# Changes to a minibinder for a DUF4258 domain-containing protein

The target was a DUF4258 domain-containing protein from Hydrogenophilales.

Target sequence: MIGRDMAKSSKKQIEQQIRERALNTANILLTDHARKRMRERRITLAVVYDVLRKGILVREPEPGLRHEALECRMERYVEGRDIAVVVAFEMDTTGLPVITVMDI

Starting binder sequence: NEEDEEEKEEKEYFLRSLISVKGLIEELKNEDDVDDDDIEFLESLEREIDYLYEEVESAPHFDEEAWDELDKIEIKFVRFKWRLYLKQLEEEQQ

Structure prediction before any mutation:
């Protein structure tokens, strides 16, 4: 059961679902850690949302801390910077907790 | 000199961060699942952002204590978004 739908979902399908969920601002949920990293790297919320809405999922999703959760790294070149945003993705929910952000 | 450039860059990032939060608030106000009380709360946050923006933009130097004020605004926004997300989840399960 665990990972069956996630393991059969292509990287592109997960990427598209992240983009679609990110269109609803209420779905994007910042953790305290992500806010701290944004400040350290001078990454704005607008950039985070832009990466989630228009970015690509380059790496294979990795198992997260929660049951059936995957850690997904969305990447986008924005304002002269390669930015990555890591979210926790679950097929059965609509929320996108932002775990961390970084310059690549 | 380099100290002035670092202060200018930090001020610019701070002001862009305020604009970023305000833009997201405007998006939320247009969501169907935002009621009148939610809109009133979001508008109060917009007023706090506008005040802080003007205060920082017009100041001759960037005051690091401004980050404490932005942190307060962001915490209110994050708490609101978690509350809104939980409300949406509860409604989907009915």
């Amino acid at each position: 059961m665990i990972g069956r739908d996630m393991a059969k979902s292509s990287k592109k399908q997960i990427e598209q679902q992240i983009r679609e969920r990110a269109l609803n601002t209420a779905n994007i949920l910042l953790t305290d850690h992500a806010r701290k990293r944004m400040r350290e790297r001078r990454i704005t919320l607008a950039v985070v949302y832009d990466v989630l809405r228009k970015g690509i999922l380059v790496r294979e999703p990795e198992p997260g801390l929660r049951h059936e959760a995957l850690e997904c790294r969305m990447e986008r070149y924005v304002e002269g910077r390669d930015i990555a945003v890591v979210v926790a993705f679950e097929m059965d929910t609509t929320g996108l907790p932002v775990i961390t952000v970084m310059d690549i | 000199n380099e100290e002035d450039e670092e202060e200018k860059e930090e001020k610019e990032y701070f002001l862009r961060s305020l604009i970023s939060v305000k833009g997201l608030i405007e998006e939320l106000k247009n969501e169907d699942d935002v009621d009148d009380d939610d809109i009133e709360f979001l508008e109060s946050l917009e007023r706090e952002i506008d005040y802080l923006y003007e205060e920082v933009e017009s100041a001759p130097h960037f005051d690091e204590e401004a980050w404490d004020e932005l942190d307060k605004i962001e915490i209110k926004f994050v708490r609101f978004k978690w509350r809104l997300y939980l409300k949406q989840l509860e409604e989907e399960q009915q």

All structures and binding outcomes here were computed predictions, not assay measurements.

## Glu9 to Asp

Changing Glu9 to Asp, in the binder's first helix, was computed to be about neutral. The shorter acid lost the salt bridge to the target's Arg42, and the pose shifted. Binder Glu64 paired with that arginine instead, which may have compensated. The starting design remained the running best.

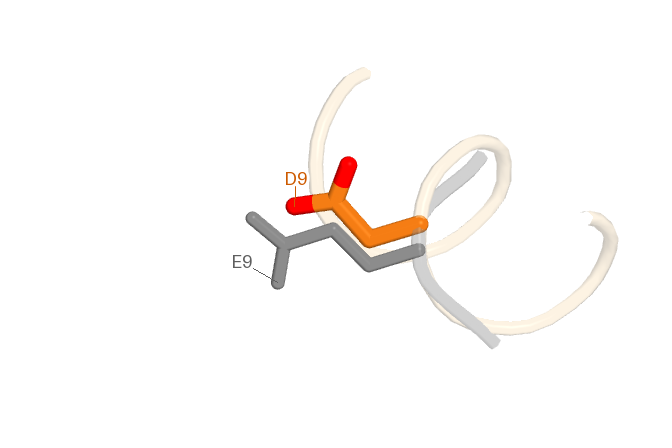
Glu9 to Asp, with the old side chain gray and the new one orange; target residues are blue in close-ups, but none is near enough here. Only one of the repeated predictions is pictured each time, with dashes for its possible hydrogen bonds; the text counts only contacts that most of the models share.

## Arg16 to Glu

With Arg16 changed to Glu, the candidate was expected to be a weaker binder. Arg16, in the first helix, had only grazed the target's Thr44, and the candidate could not be placed reliably. So light a contact explained little, though an acid near the target's Glu79 may have been repelled.

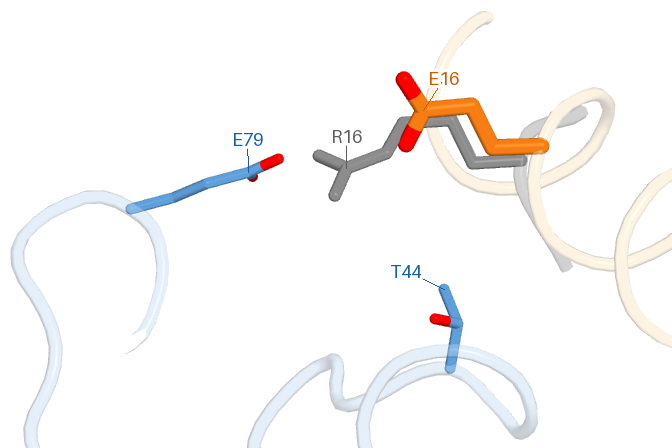
Arg16 to Glu, with target Thr44 and Glu79.

## Tyr13 to Lys

Tyr13 to Lys left predicted binding about the same, and was not kept. This first-helix tyrosine had hydrogen bonded to the backbone of target Met38 and Ile43 and rested against Arg39, Arg42, Ile43 and Thr44. Lysine held no lasting contact. Gains elsewhere, including a salt bridge from binder Glu10 to target Arg42, may have offset the loss.

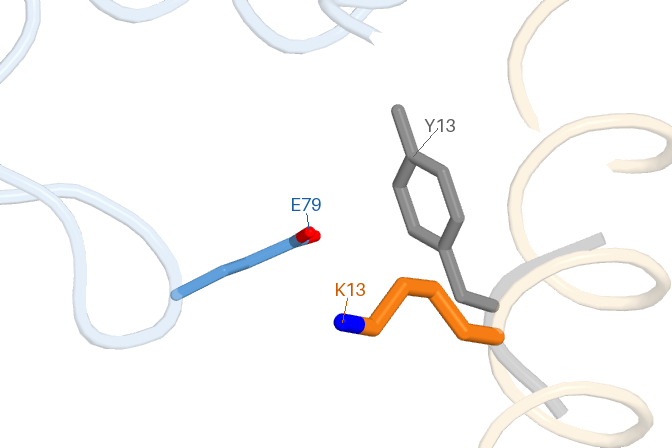
Tyr13 to Lys, with target Glu79 and the old binder overlaid on the new pose.

## Asp71 to Phe and Glu74 to Ala

Together, Asp71 to Phe and Glu74 to Ala were computed to be unfavorable. Both acids, in the binder's third helix, had formed salt bridges with the target's Arg35, and Asp71 also reached Arg39. No dependable pose emerged, plausibly because the helix no longer offered these arginines complementary charge.

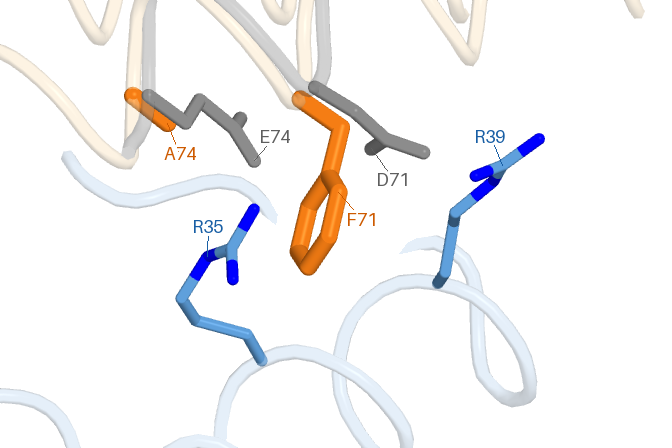
Asp71 to Phe and Glu74 to Ala, overlaid on the earlier pose with target Arg35 and Arg39.

## Leu24 to Arg

Changing Leu24 to Arg gave an expected weaker binder. From the first helix, leucine had nestled against the target's Leu45 and Tyr49. The candidate's placement was uncertain, but a long, charged side chain probably suited that hydrophobic patch poorly.

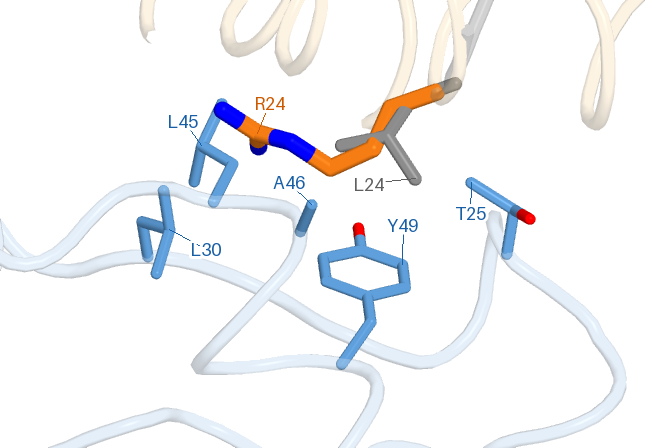
Leu24 to Arg, overlaid on the earlier pose with target residues including Leu45, Ala46 and Tyr49.

## Tyr13 to Phe and Ile75 to Lys

Tyr13 to Phe with Ile75 to Lys was computed to be favorable, and this candidate became the running best. Phenylalanine kept the ring against target Arg42, Ile43 and Thr44 while giving up tyrosine's backbone hydrogen bonds, which therefore seemed dispensable. Lys75, in the third helix, only brushed target Arg35, as isoleucine had. Binder Glu10 gained a salt bridge to target Arg42. Neither change could be credited alone.

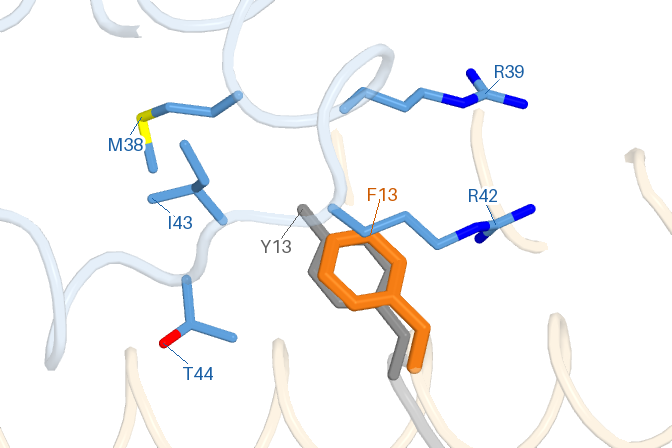
Tyr13 to Phe, with target Met38, Arg39, Arg42, Ile43 and Thr44.

## Phe13 to Gly and Arg16 to Ser

The candidate with Phe13 to Gly and Arg16 to Ser was expected to be a weaker binder, and it found no clear pose. It lacked both the ring that covered target Arg42, Ile43 and Thr44 and the arginine near Thr44. Since lysine had been tolerated at 13, losing the ring seemed an incomplete explanation. Glycine's tendency to loosen helices, or the loss of Arg16, may have contributed.

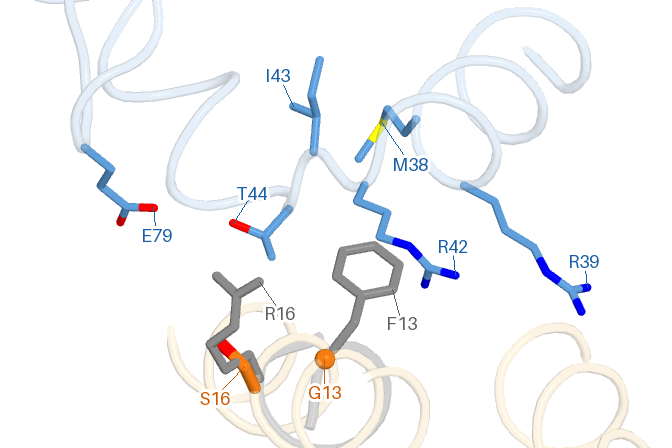
Phe13 to Gly and Arg16 to Ser, overlaid on the earlier pose with target residues including Arg42, Ile43, Thr44 and Glu79.

## Glu74 to Arg and Leu84 to Phe

Glu74 to Arg plus Leu84 to Phe, both in the third helix, was computed to be strongly unfavorable. Glu74 had lain against the target's Arg35 in a salt bridge, and Leu84 had touched its Ala26. No trustworthy complex was predicted. Repulsion between arginines was a plausible cause, but crowding by the new ring could not be excluded.

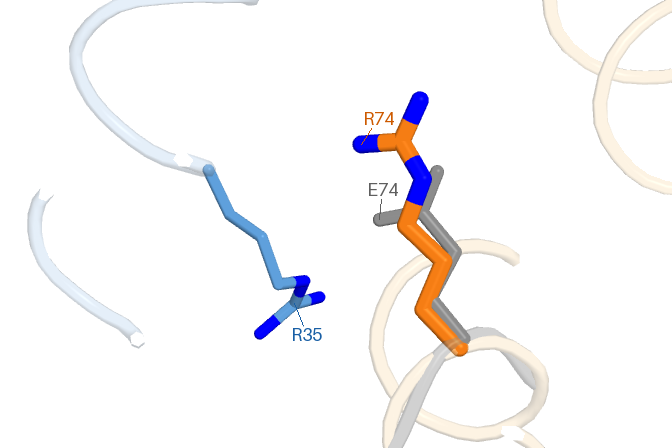
Glu74 to Arg, overlaid on the earlier pose with target Arg35.

## Leu28 to Thr and Asp71 to Glu

Combining Leu28 to Thr with Asp71 to Glu produced an expected weaker binder. Leu28, in the first helix, had lightly touched target Thr25 and Ala26, and threonine grazed only Thr25. Glu71 kept its negative charge but lost the salt bridge to target Arg35 and sat near target Asp32, a like charge. That suggested reach mattered as well as charge, although either change could have been responsible.

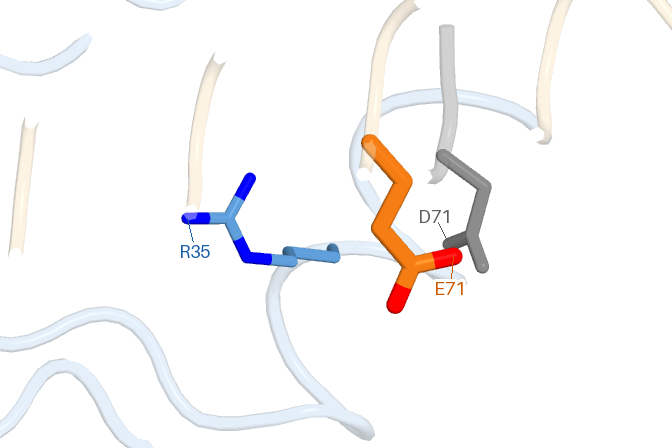
Asp71 to Glu, with target Arg35.

## Trp67 to Gln and Tyr85 to Ser

A much weaker binder was expected from Trp67 to Gln with Tyr85 to Ser. These rings sat toward opposite ends of the third helix, Trp67 against the target's Arg39 and Tyr85 against its Leu29 and Gly95. With smaller polar side chains in their place, the binder had no convincing pose, perhaps for lack of broad packing surfaces.

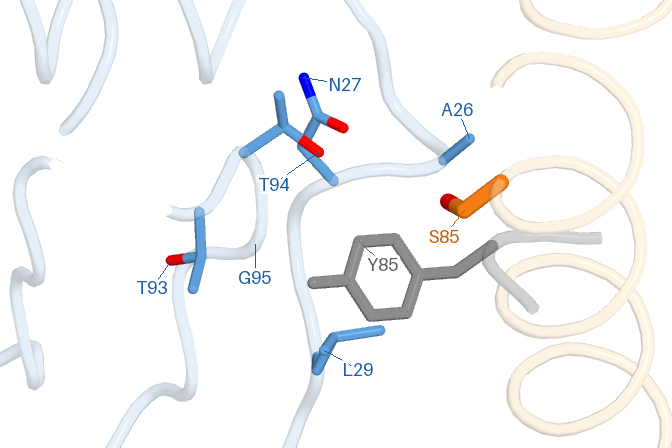
Tyr85 to Ser, with target residues including Leu29, Thr94 and Gly95.

## Glu27 to Asn and Leu28 to Phe

Glu27 to Asn alongside Leu28 to Phe was computed to be highly unfavorable. In the first helix, Glu27 had formed a salt bridge with target Arg53, while Leu28 had skimmed Thr25 and Ala26. The complex could not be modelled with confidence. Asparagine may have been too short to reach Arg53, or phenylalanine too bulky for its site.

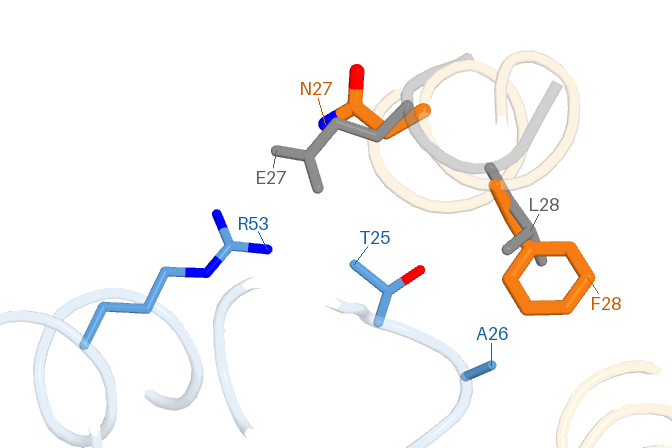
Glu27 to Asn and Leu28 to Phe, with target Thr25, Ala26 and Arg53.

## Asp71 to Tyr

On its own, Asp71 to Tyr was computed to be unfavorable. Tyrosine traded the salt bridge with target Arg35 for a hydrogen bond to Arg39, and binder Glu10 gained a salt bridge to Arg39 too. These additions apparently did not make up for losing the short acid beside Arg35.

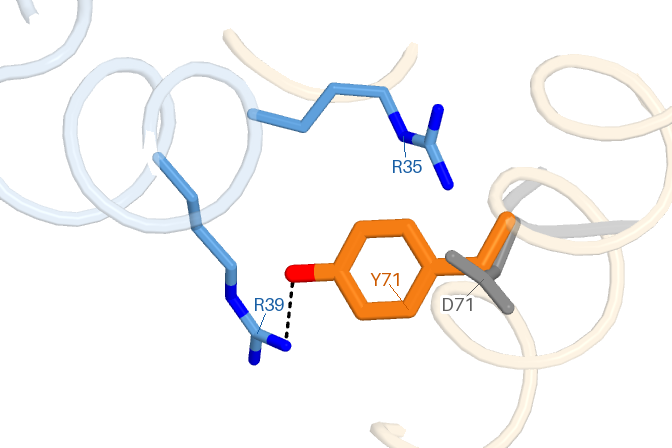
Asp71 to Tyr, with target Arg35 and Arg39.

## Trp67 to Gln

Trp67 to Gln alone was expected to give a much weaker binder, with no well-defined pose. Tryptophan had lain against the target's Arg39, and its broad ring can offer an arginine both packing and cation–π attraction, which glutamine probably could not replace. This change was enough to account for the earlier paired result, leaving the cost of Ser85 unknown.

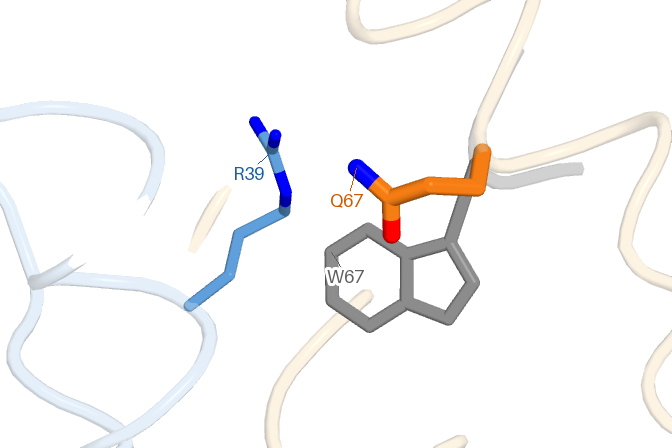
Trp67 to Gln, with target Arg39.

## Glu27 to Gln

Glu27 to Gln was computed to be roughly neutral and was not carried forward. The salt bridge to target Arg53 became a hydrogen bond to the same residue. A polar side chain of this length thus appeared sufficient, even without a charge.

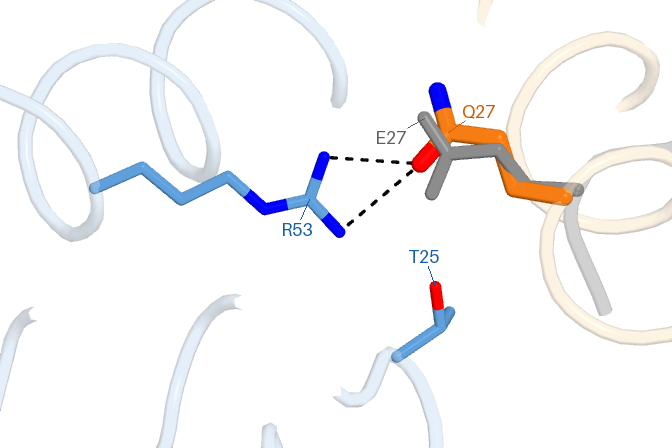
Glu27 to Gln, with target Thr25 and Arg53.

## Asp71 to Gln

A weaker binder was expected when Asp71 was changed to Gln. The neutral amide could not reproduce the salt bridge to target Arg35, and the pose became uncertain. With phenylalanine, glutamate and tyrosine also appearing in poorer candidates, position 71 seemed to need both aspartate's charge and its short reach.

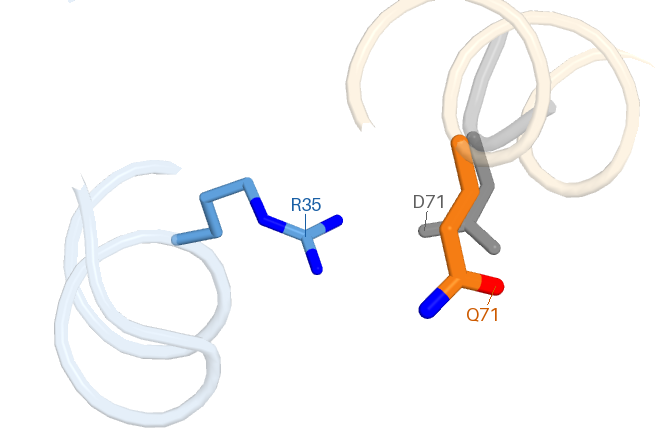
Asp71 to Gln, with target Arg35.

## Leu28 to Glu

Leu28 to Glu was computed to be strongly unfavorable, and no reliable pose was found. Leucine's faint contacts with target Thr25 and Ala26 did not explain so large an effect. Possibly it helped hold the binder's helices together, or a charge was costly in this partly sheltered spot.

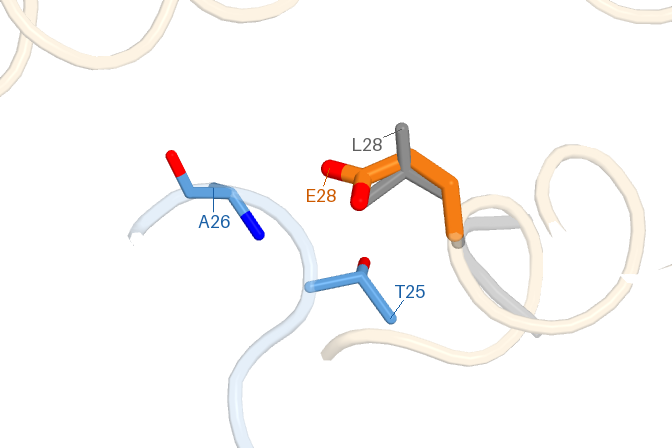
Leu28 to Glu, overlaid on the earlier pose with target Thr25 and Ala26.

## Leu24 to Ala and Tyr85 to Phe

With Leu24 to Ala and Tyr85 to Phe, the candidate was expected to be a much stronger binder, and it became the running best. Ala24 kept the contact with target Tyr49 but not Leu45, and Phe85 kept Gly95 but not Leu29. Binder Ser20 now sat against target Leu45 and Ala46, though it lost its hydrogen bond to the Ala46 backbone, and binder Glu31 met target Asn24.

The smaller residue at 24 may have let the first helix settle closer, consistent with bulky arginine's poor showing there. Removing the hydroxyl at 85 may also have eased burial of that ring. The two contributions could not be separated.

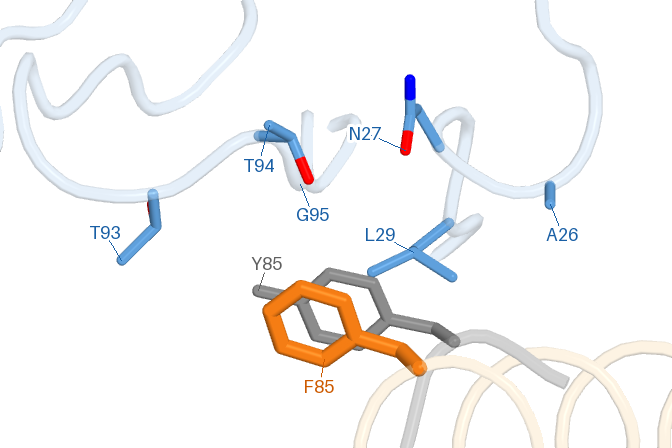
Tyr85 to Phe, with target residues including Leu29, Thr93, Thr94 and Gly95.

## Glu31 to Thr

Glu31 to Thr, in the loop after the binder's first helix, was computed to be favorable and gave a new running best. Glutamate had rested on the target's Asn24, which threonine only skimmed. The gains lay elsewhere: binder Asp33 hydrogen bonded to target Asn24, while binder Leu28 leaned on target Thr25 and binder Lys81 hydrogen bonded to it. Binder Phe13 lost a contact with target Arg39. The shorter, uncharged residue may have made room for its neighbors.

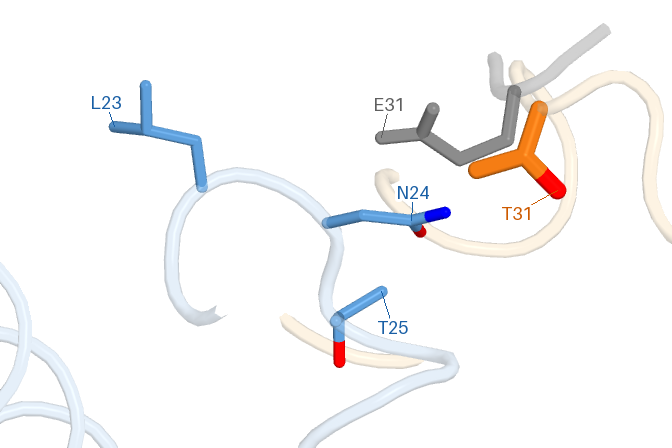
Glu31 to Thr, with target Leu23, Asn24 and Thr25.

## Lys8 to Arg and Ser20 to Ala

Lys8 to Arg with Ser20 to Ala, both in the first helix, left expected binding about level, so neither was kept. Position 8 made no persistent target contact either way. Ala20 stayed against target Leu45 and Ala46 without serine's hydrogen bond to the Leu45 backbone, suggesting that a close fit mattered more than the hydroxyl.

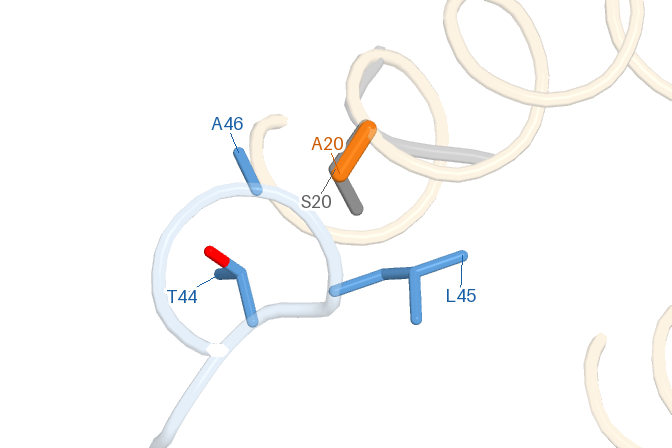
Ser20 to Ala, with target Thr44, Leu45 and Ala46.

## The overall best design

The best design carried Tyr13 to Phe, Leu24 to Ala, Glu31 to Thr, Ile75 to Lys and Tyr85 to Phe. It was expected to be a much stronger binder than the starting design, and its interface was predicted with confidence.

Final binder sequence: NEEDEEEKEEKEFFLRSLISVKGAIEELKNTDDVDDDDIEFLESLEREIDYLYEEVESAPHFDEEAWDELDKIEKKFVRFKWRLFLKQLEEEQQ

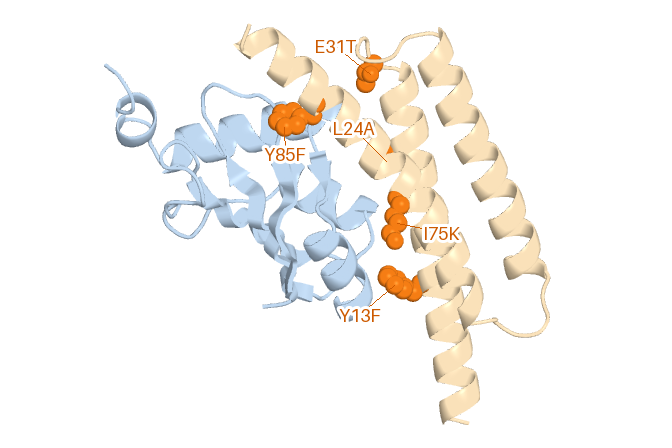
The final complex, with the target pale blue, the binder pale orange and the changed side chains as orange spheres.

## What the predictions favored for this target

Facing the target's Arg35 and Arg39, the predictions favored tryptophan at binder position 67, aspartate at 71 and an acid at 74, though 74 was only changed in pairs. Near the target's Leu45, Ala46 and Tyr49, they favored small residues: serine or alanine at 20 and alanine at 24. Leucine was preferred at 28, threonine over glutamate at 31, and either glutamate or glutamine at 27, facing target Arg53.

Phenylalanines at 13 and 85 each arrived with a partner change. In the final model, Phe13 covered target Arg42, Ile43 and Thr44, and Phe85 covered Leu29, Thr93 and Gly95. Binder Lys81 bonded to the backbone of target Thr25 and Ile28, and binder Trp82 lay against target Leu29 and Pro97, but neither was varied.

The clearest predicted penalties came from glutamine at 67 and glutamate at 28. The predictions also argued against arginine at 24, glutamate at 16, and longer or uncharged replacements for Asp71.